Scientist: Our target is an HTH HARE-type domain-containing protein from Pirellulaceae, possibly just one domain of it, and the binder is a nanobody.

The target sequence is: MKKAIHEIAADILSEHKKPMTADEIYGVIVAGGLYEFKAQNPKNVLRNQLRRHSTNVSGAHQASKAIFMMASNGQFTLA

The starting nanobody is: EVQLVESGGGVVQPGGSLRLSCAASGFTISLYIMYWYRQAAGIERELIASISNTGSKDYVDSVKGRFTISRDNSENTMYLQMNSLRAEDTGLYYCAALVVDRRTRKPRFYWGQGTLVTVSS

Predicted complex (target, then binder):
Amino acid sequence: MKKAIHEIAADILSEHKKPMTADEIYGVIVAGGLYEFKAQNPKNVLRNQLRRHSTNVSGAHQASKAIFMMASNGQFTLA
Amino acid sequence: EVQLVESGGGVVQPGGSLRLSCAASGFTISLYIMYWYRQAAGIERELIASISNTGSKDYVDSVKGRFTISRDNSENTMYLQMNSLRAEDTGLYYCAALVVDRRTRKPRFYWGQGTLVTVSS
């Protein structure tokens, strides 16, 4: 079973242990072949999923555990 | 297979300069985030500088304006230029990288063995 993109991002953040931007996370995913993007704008897919699973972003997904926090400078960490 | 080898450490007087090198093999440094950490005796390793896969650089406050991270992608080598060195900069300096192991498809943090910097009067 392939992991969801937000789970892959969580693995990267867990290993990094420091805040990361969506662009940085995206670069690691692409360099490592961790996810097969099929969308026209794959960075936006990642960015939207990071925001959707963040505790401190308006419109964050309420039905699942929020697993990220987004800093004011646009960096993400694990919650 | 992934290896990081630091060099350039040594003994220097306060106010002096050193340039550290981190030669990488087994991956392309421009595709990943590269880091410098330091460790003083009895203290946990401290991240001091990073250069992202997008080229963005970041530093902790204690080294801003004195240290410069850079990389030479053609040599697959990262550098740390350290100026205006202080006694508190003494420690073991490690380069590190977050690299995806293509066999397991998991991100892993890799470390060099470190290069010692001693700043003493």
């Amino acid at each position: 079973m392939k992991k969801a993109i937000h789970e892959i991002a969580a693995d990267i953040l867990s290993e990094h242990k420091k805040p990361m931007t969506a662009d940085e996370i995206y670069g690691v995913i692409v360099a490592g072949g961790l996810y097969e993007f099929k969308a026209q704008n794959p960075k936006n897919v990642l960015r939207n999923q990071l925001r959707r699973h963040s505790t401190n972003v308006s419109g964050a997904h309420q039905a699942s555990k929020a697993i990220f926090m987004m800093a004011s400078n646009g960096q993400f960490t694990l919650a | 297979e992934v290896q990081l080898v630091e060099s350039g450490g040594g003994v220097v007087q306060p106010g002096g300069s050193l340039r550290l090198s981190c030669a990488a093999s087994g991956f392309t440094i421009s595709l990943y985030i590269m880091y410098w950490y330091r460790q003083a005796a009895g203290i946990e390793r401290e991240l001091i500088a990073s250069i992202s896969n997008t080229g963005s650089k970041d530093y902790v406050d204690s080294v801003k304006g004195r240290f410069t991270i850079s990389r030479d992608n053609s040599e697959n080598t990262m550098y740390l230029q350290m100026n205006s060195l202080r006694a508190e900069d003494t420690g073991l300096y490690y380069c590190a990288a977050l690299v995806v192991d293509r066999r397991t498809r998991k991100p892993r943090f890799y470390w060099g063995q470190g290069t010692l910097v001693t700043v003493s009067s």

Where do they meet?

Colleague: On a mostly helical face of the target, with acidic D11, E15 and E24, the side chains of H16 and K18, and a nonpolar patch around V28, A31, G32 and L34. Numbering runs sequentially along each chain, without an antibody scheme. All structures and changes in binding here are computed, not measured. Each step makes swaps in the template, the best design so far.

Scientist: The binder's V100, in the CDR3 loop, rests against target G32 and L34. Would V100→F disrupt binding?

Colleague: Yes, it is predicted to weaken binding. No reliable bound structure emerges, so I can only infer that the ring is too bulky for valine's place.

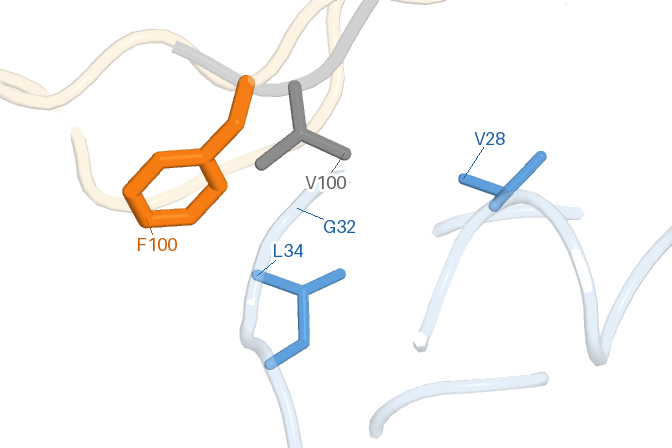
V100→F beside target V28, G32 and L34, with the old side chain gray, the new one orange and target residues blue. The close-ups each come from a single predicted structure, whose polar contacts are dashed; the text counts only contacts that most of the models share.

Scientist: R102 in CDR3 has no lasting contact with the target. With R102→H, does the binder hold on any differently?

Colleague: Not really; the prediction is much as before, and the template stays. Histidine finds no steady partner either. The binder's F109 loses a backbone hydrogen bond to target E15, apparently at little cost.

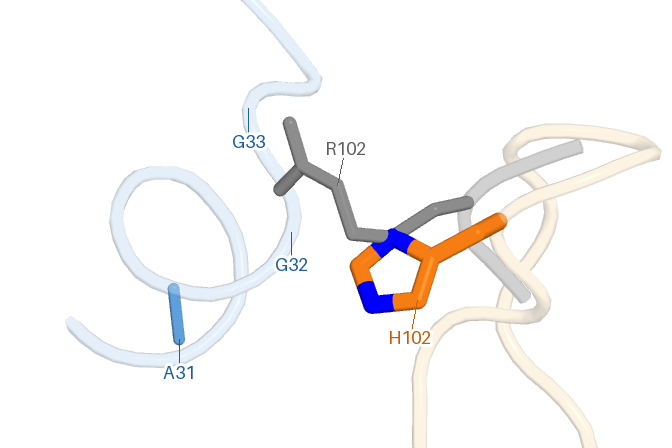
R102→H, shown with target A31, G32 and G33.

Scientist: R108, also in CDR3, only grazes target E15. Does R108→H do anything at all?

Colleague: Not really, it's predicted to be neutral and isn't kept. Histidine grazes E15 too, suggesting that neither side chain contributes much.

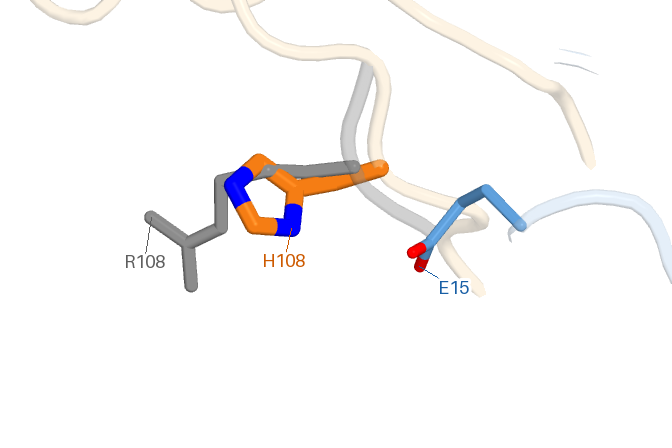
R108→H, shown with target E15.

Scientist: N53 in CDR2 hydrogen-bonds to the backbone of target E24. Does the N53→D variant bind more tightly than the template?

Colleague: No, computed binding is essentially unchanged, so asparagine stays. Aspartate loses that bond and just brushes target G27. The contacts don't explain why the loss is tolerated.

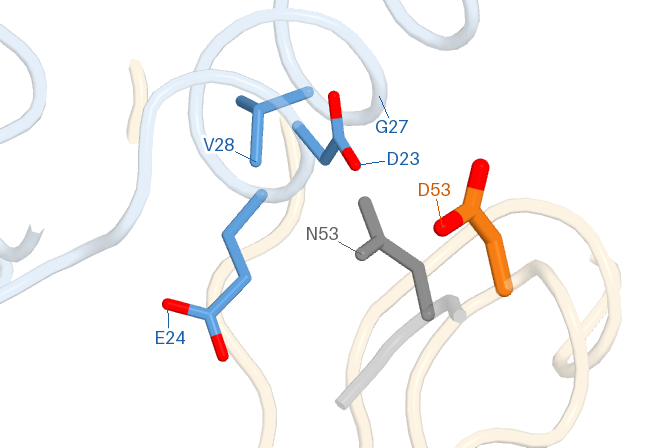
N53→D, shown with target D23, E24, G27 and V28.

Scientist: Y32 in CDR1 lies against target A31. Tighter or looser after Y32→R?

Colleague: Neither, really, in the prediction, and tyrosine remains. Arginine also leans on A31, its long hydrocarbon stem perhaps standing in for the ring.

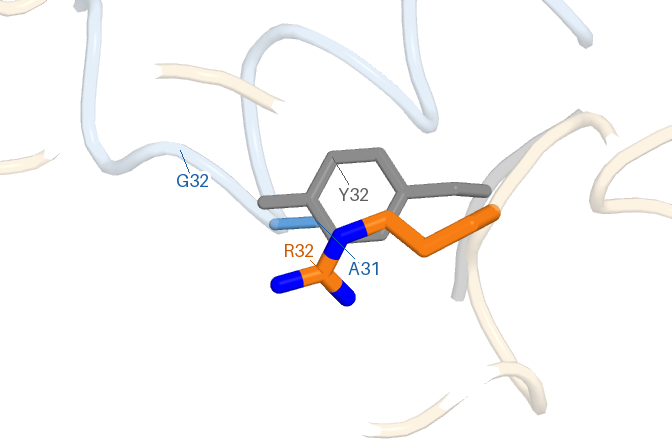
Y32→R, shown with target A31 and G32.

Scientist: S52 in CDR2 sits against target E24. Does S52→K cost us anything?

Colleague: No cost; binding is expected to hold. Lysine keeps the contact and adds a salt bridge with E24, but isn't adopted. Immobilizing a flexible, well-hydrated side chain may offset the attraction.

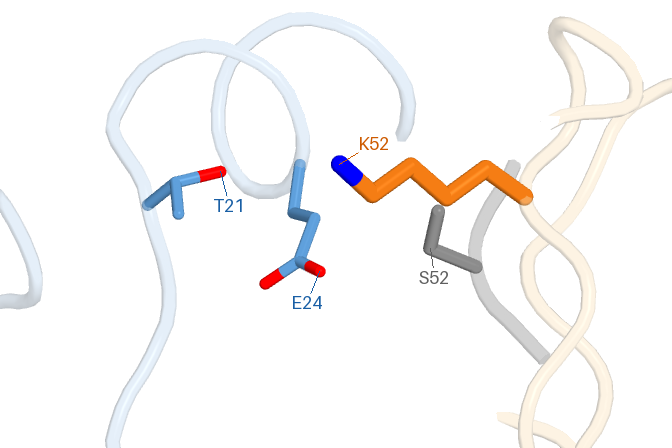
S52→K, shown with target T21 and E24.

Scientist: Back to the binder's V100, against target G32 and L34. Would V100→Y disrupt binding?

Colleague: Yes, predicted binding suffers, and the binder has no dependable placement. Tyrosine and phenylalanine fare alike, which suggests there is little room for an aromatic ring.

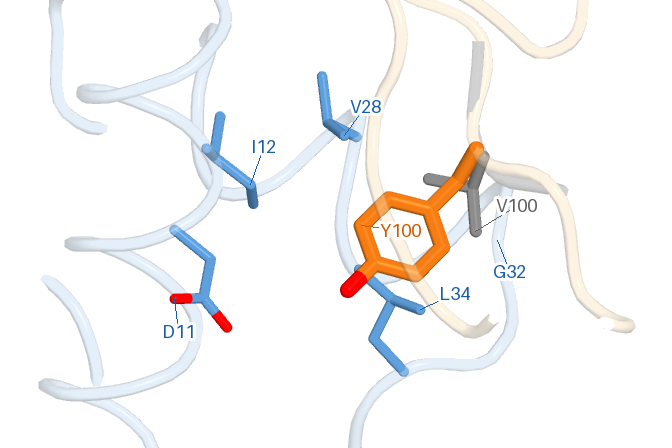
V100→Y, shown with target D11, I12, V28, G32 and L34.

Scientist: Take Y32→W + R102→H + K106→R + F109→L. In CDR1, Y32 touches target A31. In CDR3, R102 and K106 lack steady partners, while F109 lies on target E15 and H16 and makes a backbone hydrogen bond to E15. Does the binder hold on any differently?

Colleague: Yes, it's predicted to hold on better, and all four swaps enter the template. W32 covers target V28 as well as A31. R106 forms a salt bridge with target D11, though near the like-charged K3, and L109 only skims E15. Elsewhere, the binder's I33 meets target H16, while its S52 hydrogen-bonds to E24 and its T54 settles against that same glutamate. The broader ring and the salt bridge are plausible contributors, but this step can't separate them.

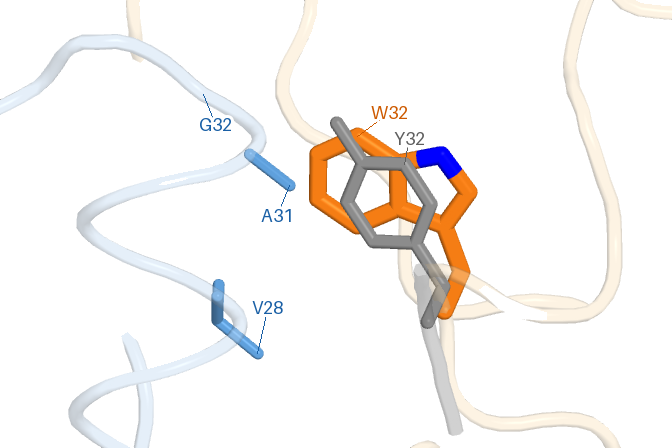
Y32→W, shown with target V28, A31 and G32.

Scientist: The binder's W32 now spans target V28 and A31. Does W32→L do anything to binding?

Colleague: Yes, it weakens it in the prediction. Leucine hardly reaches A31, and new contacts from binder L31 to target A31 and binder I33 to target V28 don't compensate. Tryptophan's broad face probably covers this nonpolar patch better, and it stays.

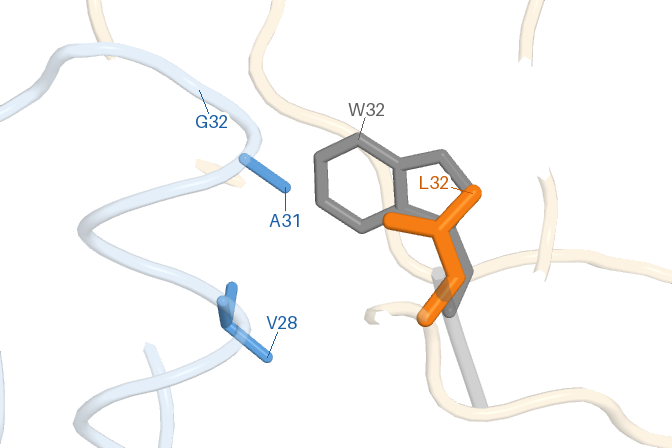
W32→L, shown with target V28, A31 and G32.

Scientist: Consider W32→F + N53→Y + T54→H + D58→Q. W32 covers target V28 and A31. In CDR2, N53 bonds to the backbone of target E24, T54 lies on D23 and E24, and D58 forms a salt bridge with K18. Does this variant bind more tightly than the template?

Colleague: No; predicted binding is far weaker, with no trustworthy structure to inspect. Lost coverage, crowding near target E24 or the missing charge pair could each be responsible.

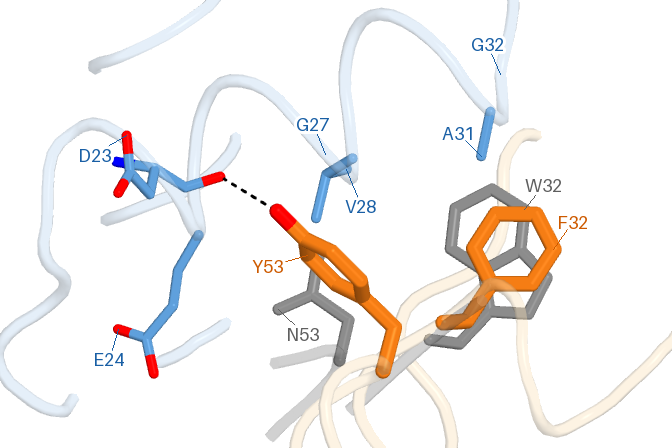
N53→Y + W32→F, shown with target D23, E24, G27, V28, A31 and G32.

Scientist: The binder's V100 still contacts target G32 and L34. Tighter or looser after V100→N?

Colleague: Much looser, as computed, and no clear binding arrangement appears. Asparagine is near valine in size but polar. Taken with the aromatic swaps, that suggests this spot needs something both compact and nonpolar.

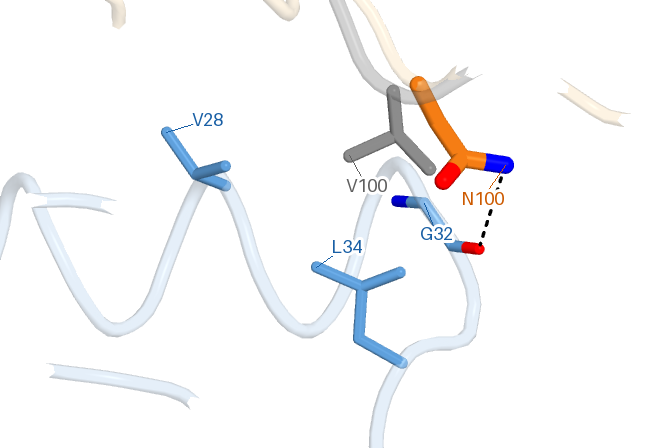
V100→N, shown with target V28, G32 and L34.

Scientist: Now L31→S + S52→T + N53→E + D58→Y. L31 in CDR1 brushes target A31. In CDR2, S52 and N53 hydrogen-bond to target E24, and D58 pairs with K18. Does this cost us anything?

Colleague: Yes, a great deal of predicted binding is lost, along with any reliable placement. Glutamate might be repelled by the target's acidic D23 and E24, and tyrosine can't keep the salt bridge, but no single swap can be blamed.

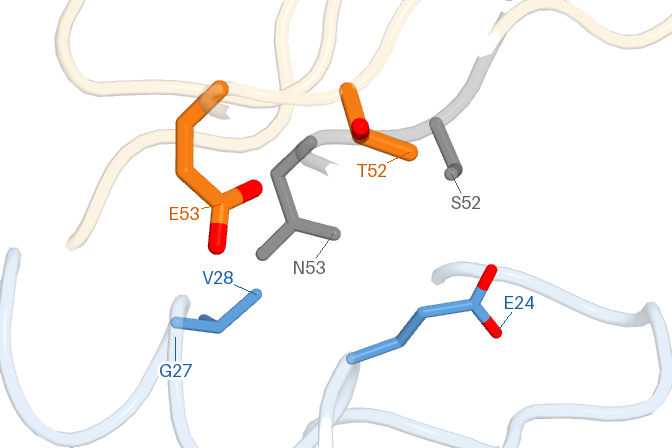
N53→E + S52→T, shown with target E24, G27 and V28.

Scientist: The binder's N53 nestles against target E24 and bonds to its backbone. Would N53→W disrupt binding?

Colleague: Yes, severely, according to the prediction, which offers no convincing complex. Tryptophan is probably too large to sit so close to the target's helix.

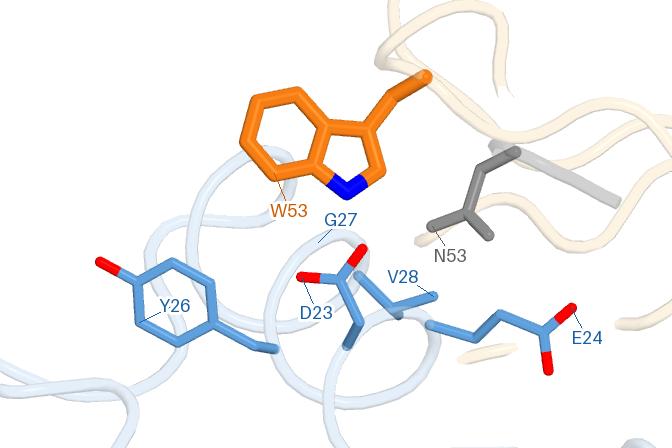
N53→W, shown with target D23, E24, Y26, G27 and V28.

Scientist: Next door, S52 touches and hydrogen-bonds to target E24. With S52→T alone, does the binder hold on any differently?

Colleague: Yes, it's expected to hold on better, and this becomes the template. Threonine keeps both interactions, and the binder's T54 gains its own hydrogen bond to E24. The extra methyl may steady the loop with both hydroxyls facing the glutamate. So a helpful swap can hide in a poor combination, as this one did earlier.

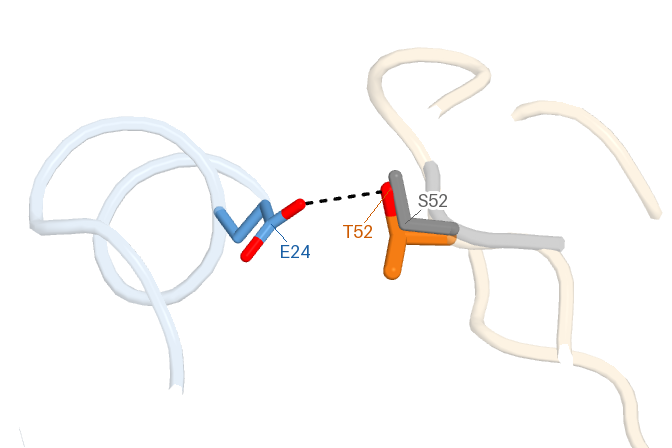
S52→T, shown with target E24.

Scientist: Then W32→Y + T52→F + D58→S + R106→K, across all three loops. W32 covers target V28 and A31, T52 bonds to E24, D58 now only grazes K18, and R106 pairs with D11. Does this do anything to binding?

Colleague: Yes, it greatly weakens predicted binding. Y32 touches target A31 and bonds to its backbone, but gives up V28. F52 lies on target H16 and E24, and the hydrogen bonds from binder positions 52 and 54 vanish. S58 has no steady partner, and K106 loses target D11, merely skimming K3. The binder's I33, S56 and L109 gain interactions with target V28, E24 and E15 respectively, but the combined losses seem to outweigh them.

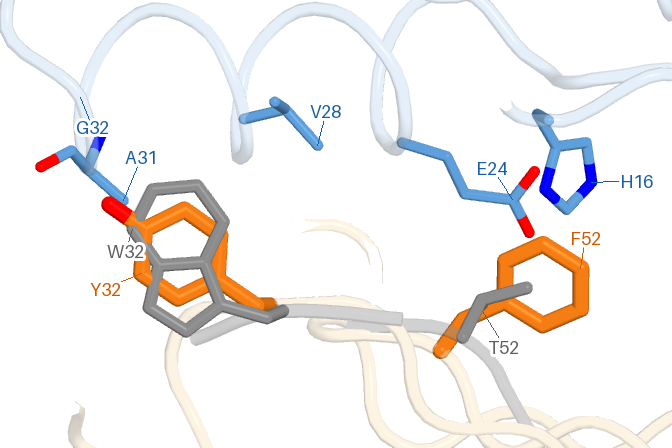
W32→Y + T52→F, shown with target H16, E24, V28, A31 and G32.

Scientist: The binder's N53 still bonds to the backbone of target E24. Does N53→E alone bind more tightly than the template?

Colleague: No; computed binding is much weaker, and the binder can't be placed with confidence. Aspartate was tolerated in the starting design, so charge alone is an incomplete explanation. Glutamate's extra length may crowd the helix or bring its charge nearer the target's acids, or this template may be less forgiving.

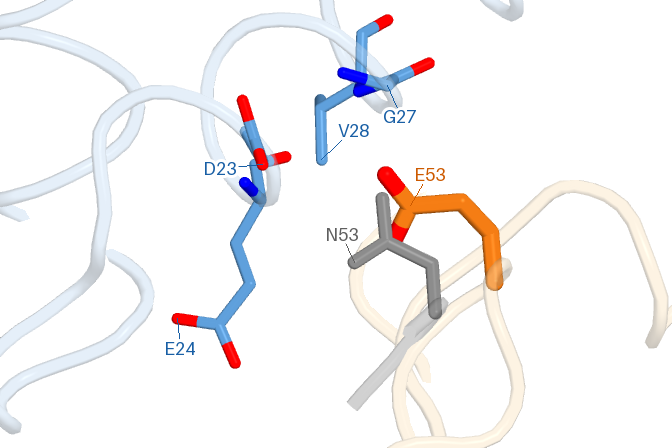
N53→E, shown with target D23, E24, G27 and V28.

Scientist: In the binder, L31 brushes target A31, T52 bonds to E24, V100 rests on G32 and L34, and L109 skims E15. Tighter or looser after L31→F + T52→N + V100→K + L109→K?

Colleague: Far looser, by prediction, with no settled complex. A long, charged lysine at binder position 100 is a reasonable suspect given the other replacements there, though the accompanying swaps may contribute.

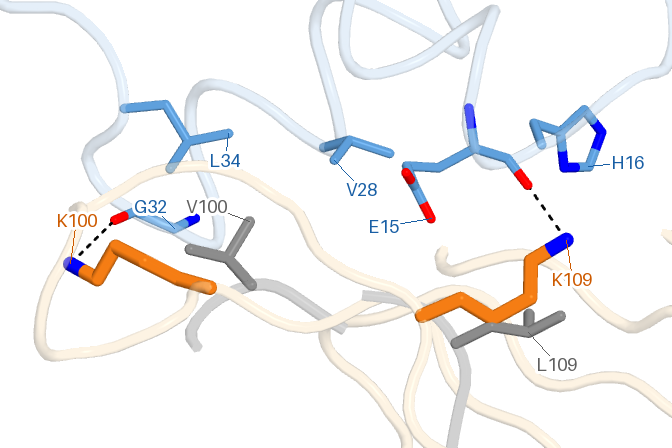
V100→K + L109→K, shown with target E15, H16, V28, G32 and L34.

Scientist: What about L31→M + I33→G + T52→R + P107→N? L31 grazes target A31, I33 in CDR1 meets H16, T52 bonds to E24, and P107 in CDR3 sits against D11, I12 and E15. Does that cost us anything?

Colleague: Yes, the predicted loss is large, and no credible bound structure remains. Glycine removes a packing side chain and replacing proline frees the backbone, so two loops may lose both contact and rigidity. The individual effects are unknown.

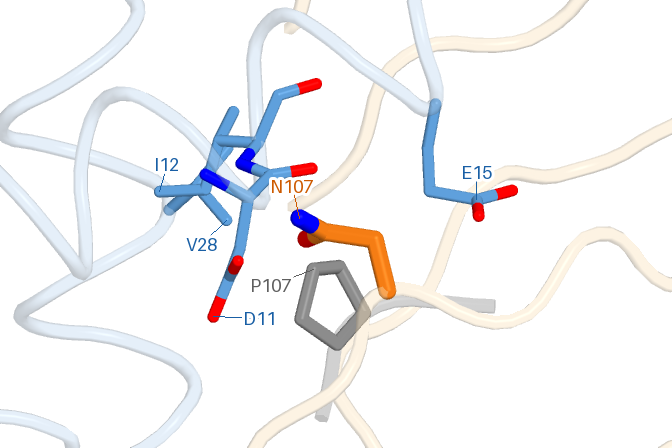
P107→N, with the variant laid onto the earlier design's pose, beside target D11, I12, E15 and V28.

Scientist: L98 in CDR3 lies against target E15 and H16. Would L98→V disrupt binding?

Colleague: No, it's predicted to enhance binding, and it joins the template. Valine keeps both contacts. The binder's L31 settles onto target A31 and its L109 gains a backbone hydrogen bond to E15, while its Y35 loses both packing and a hydrogen bond with H16. The shorter side chain may let the loops seat more comfortably.

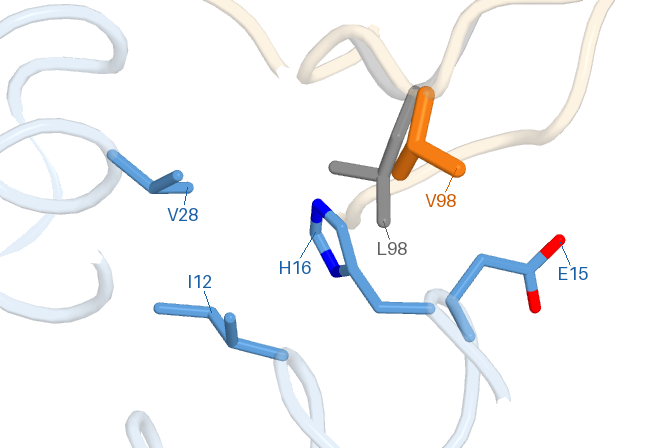
L98→V, shown with target I12, E15, H16 and V28.

Scientist: Which design comes out best overall?

Colleague: That one, carrying Y32→W + S52→T + L98→V + R102→H + K106→R + F109→L. It is predicted to bind far better than the start, with a confidently modelled interface.

Its sequence is: EVQLVESGGGVVQPGGSLRLSCAASGFTISLWIMYWYRQAAGIERELIASITNTGSKDYVDSVKGRFTISRDNSENTMYLQMNSLRAEDTGLYYCAAVVVDHRTRRPRLYWGQGTLVTVSS

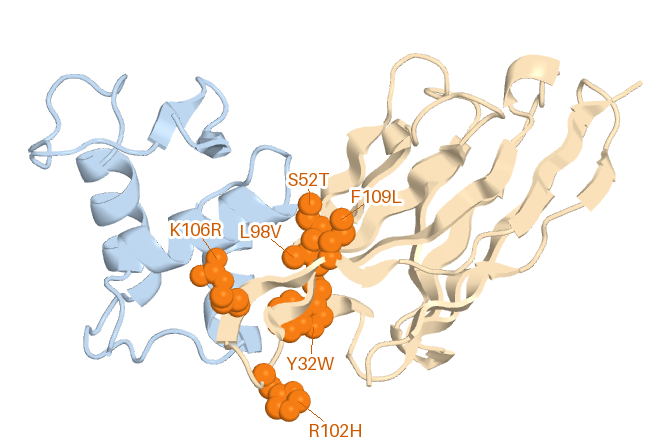
The whole final complex, with the target pale blue, the binder pale orange and side chains that differ from the start as orange spheres.

Scientist: So what does this target want from a binder?

Colleague: The predictions favor nonpolar side chains sized to their spots: broad tryptophan at binder position 32 over target V28 and A31, and compact valines at 98, against E15 and H16, and at 100, against G32 and L34. Around target E24, they favor small hydrogen-bond donors, the binder's T52, N53 and T54. The binder's P107 adds packing, and its R106 and D58 pair with target D11 and K18, though none of those three was changed alone.

They argue against aromatic or polar residues at binder position 100, tryptophan or glutamate at 53, and shrinking W32 to leucine. An added salt bridge, as with lysine at 52, need not improve predicted binding, so fit appears to matter more here than simply matching charges.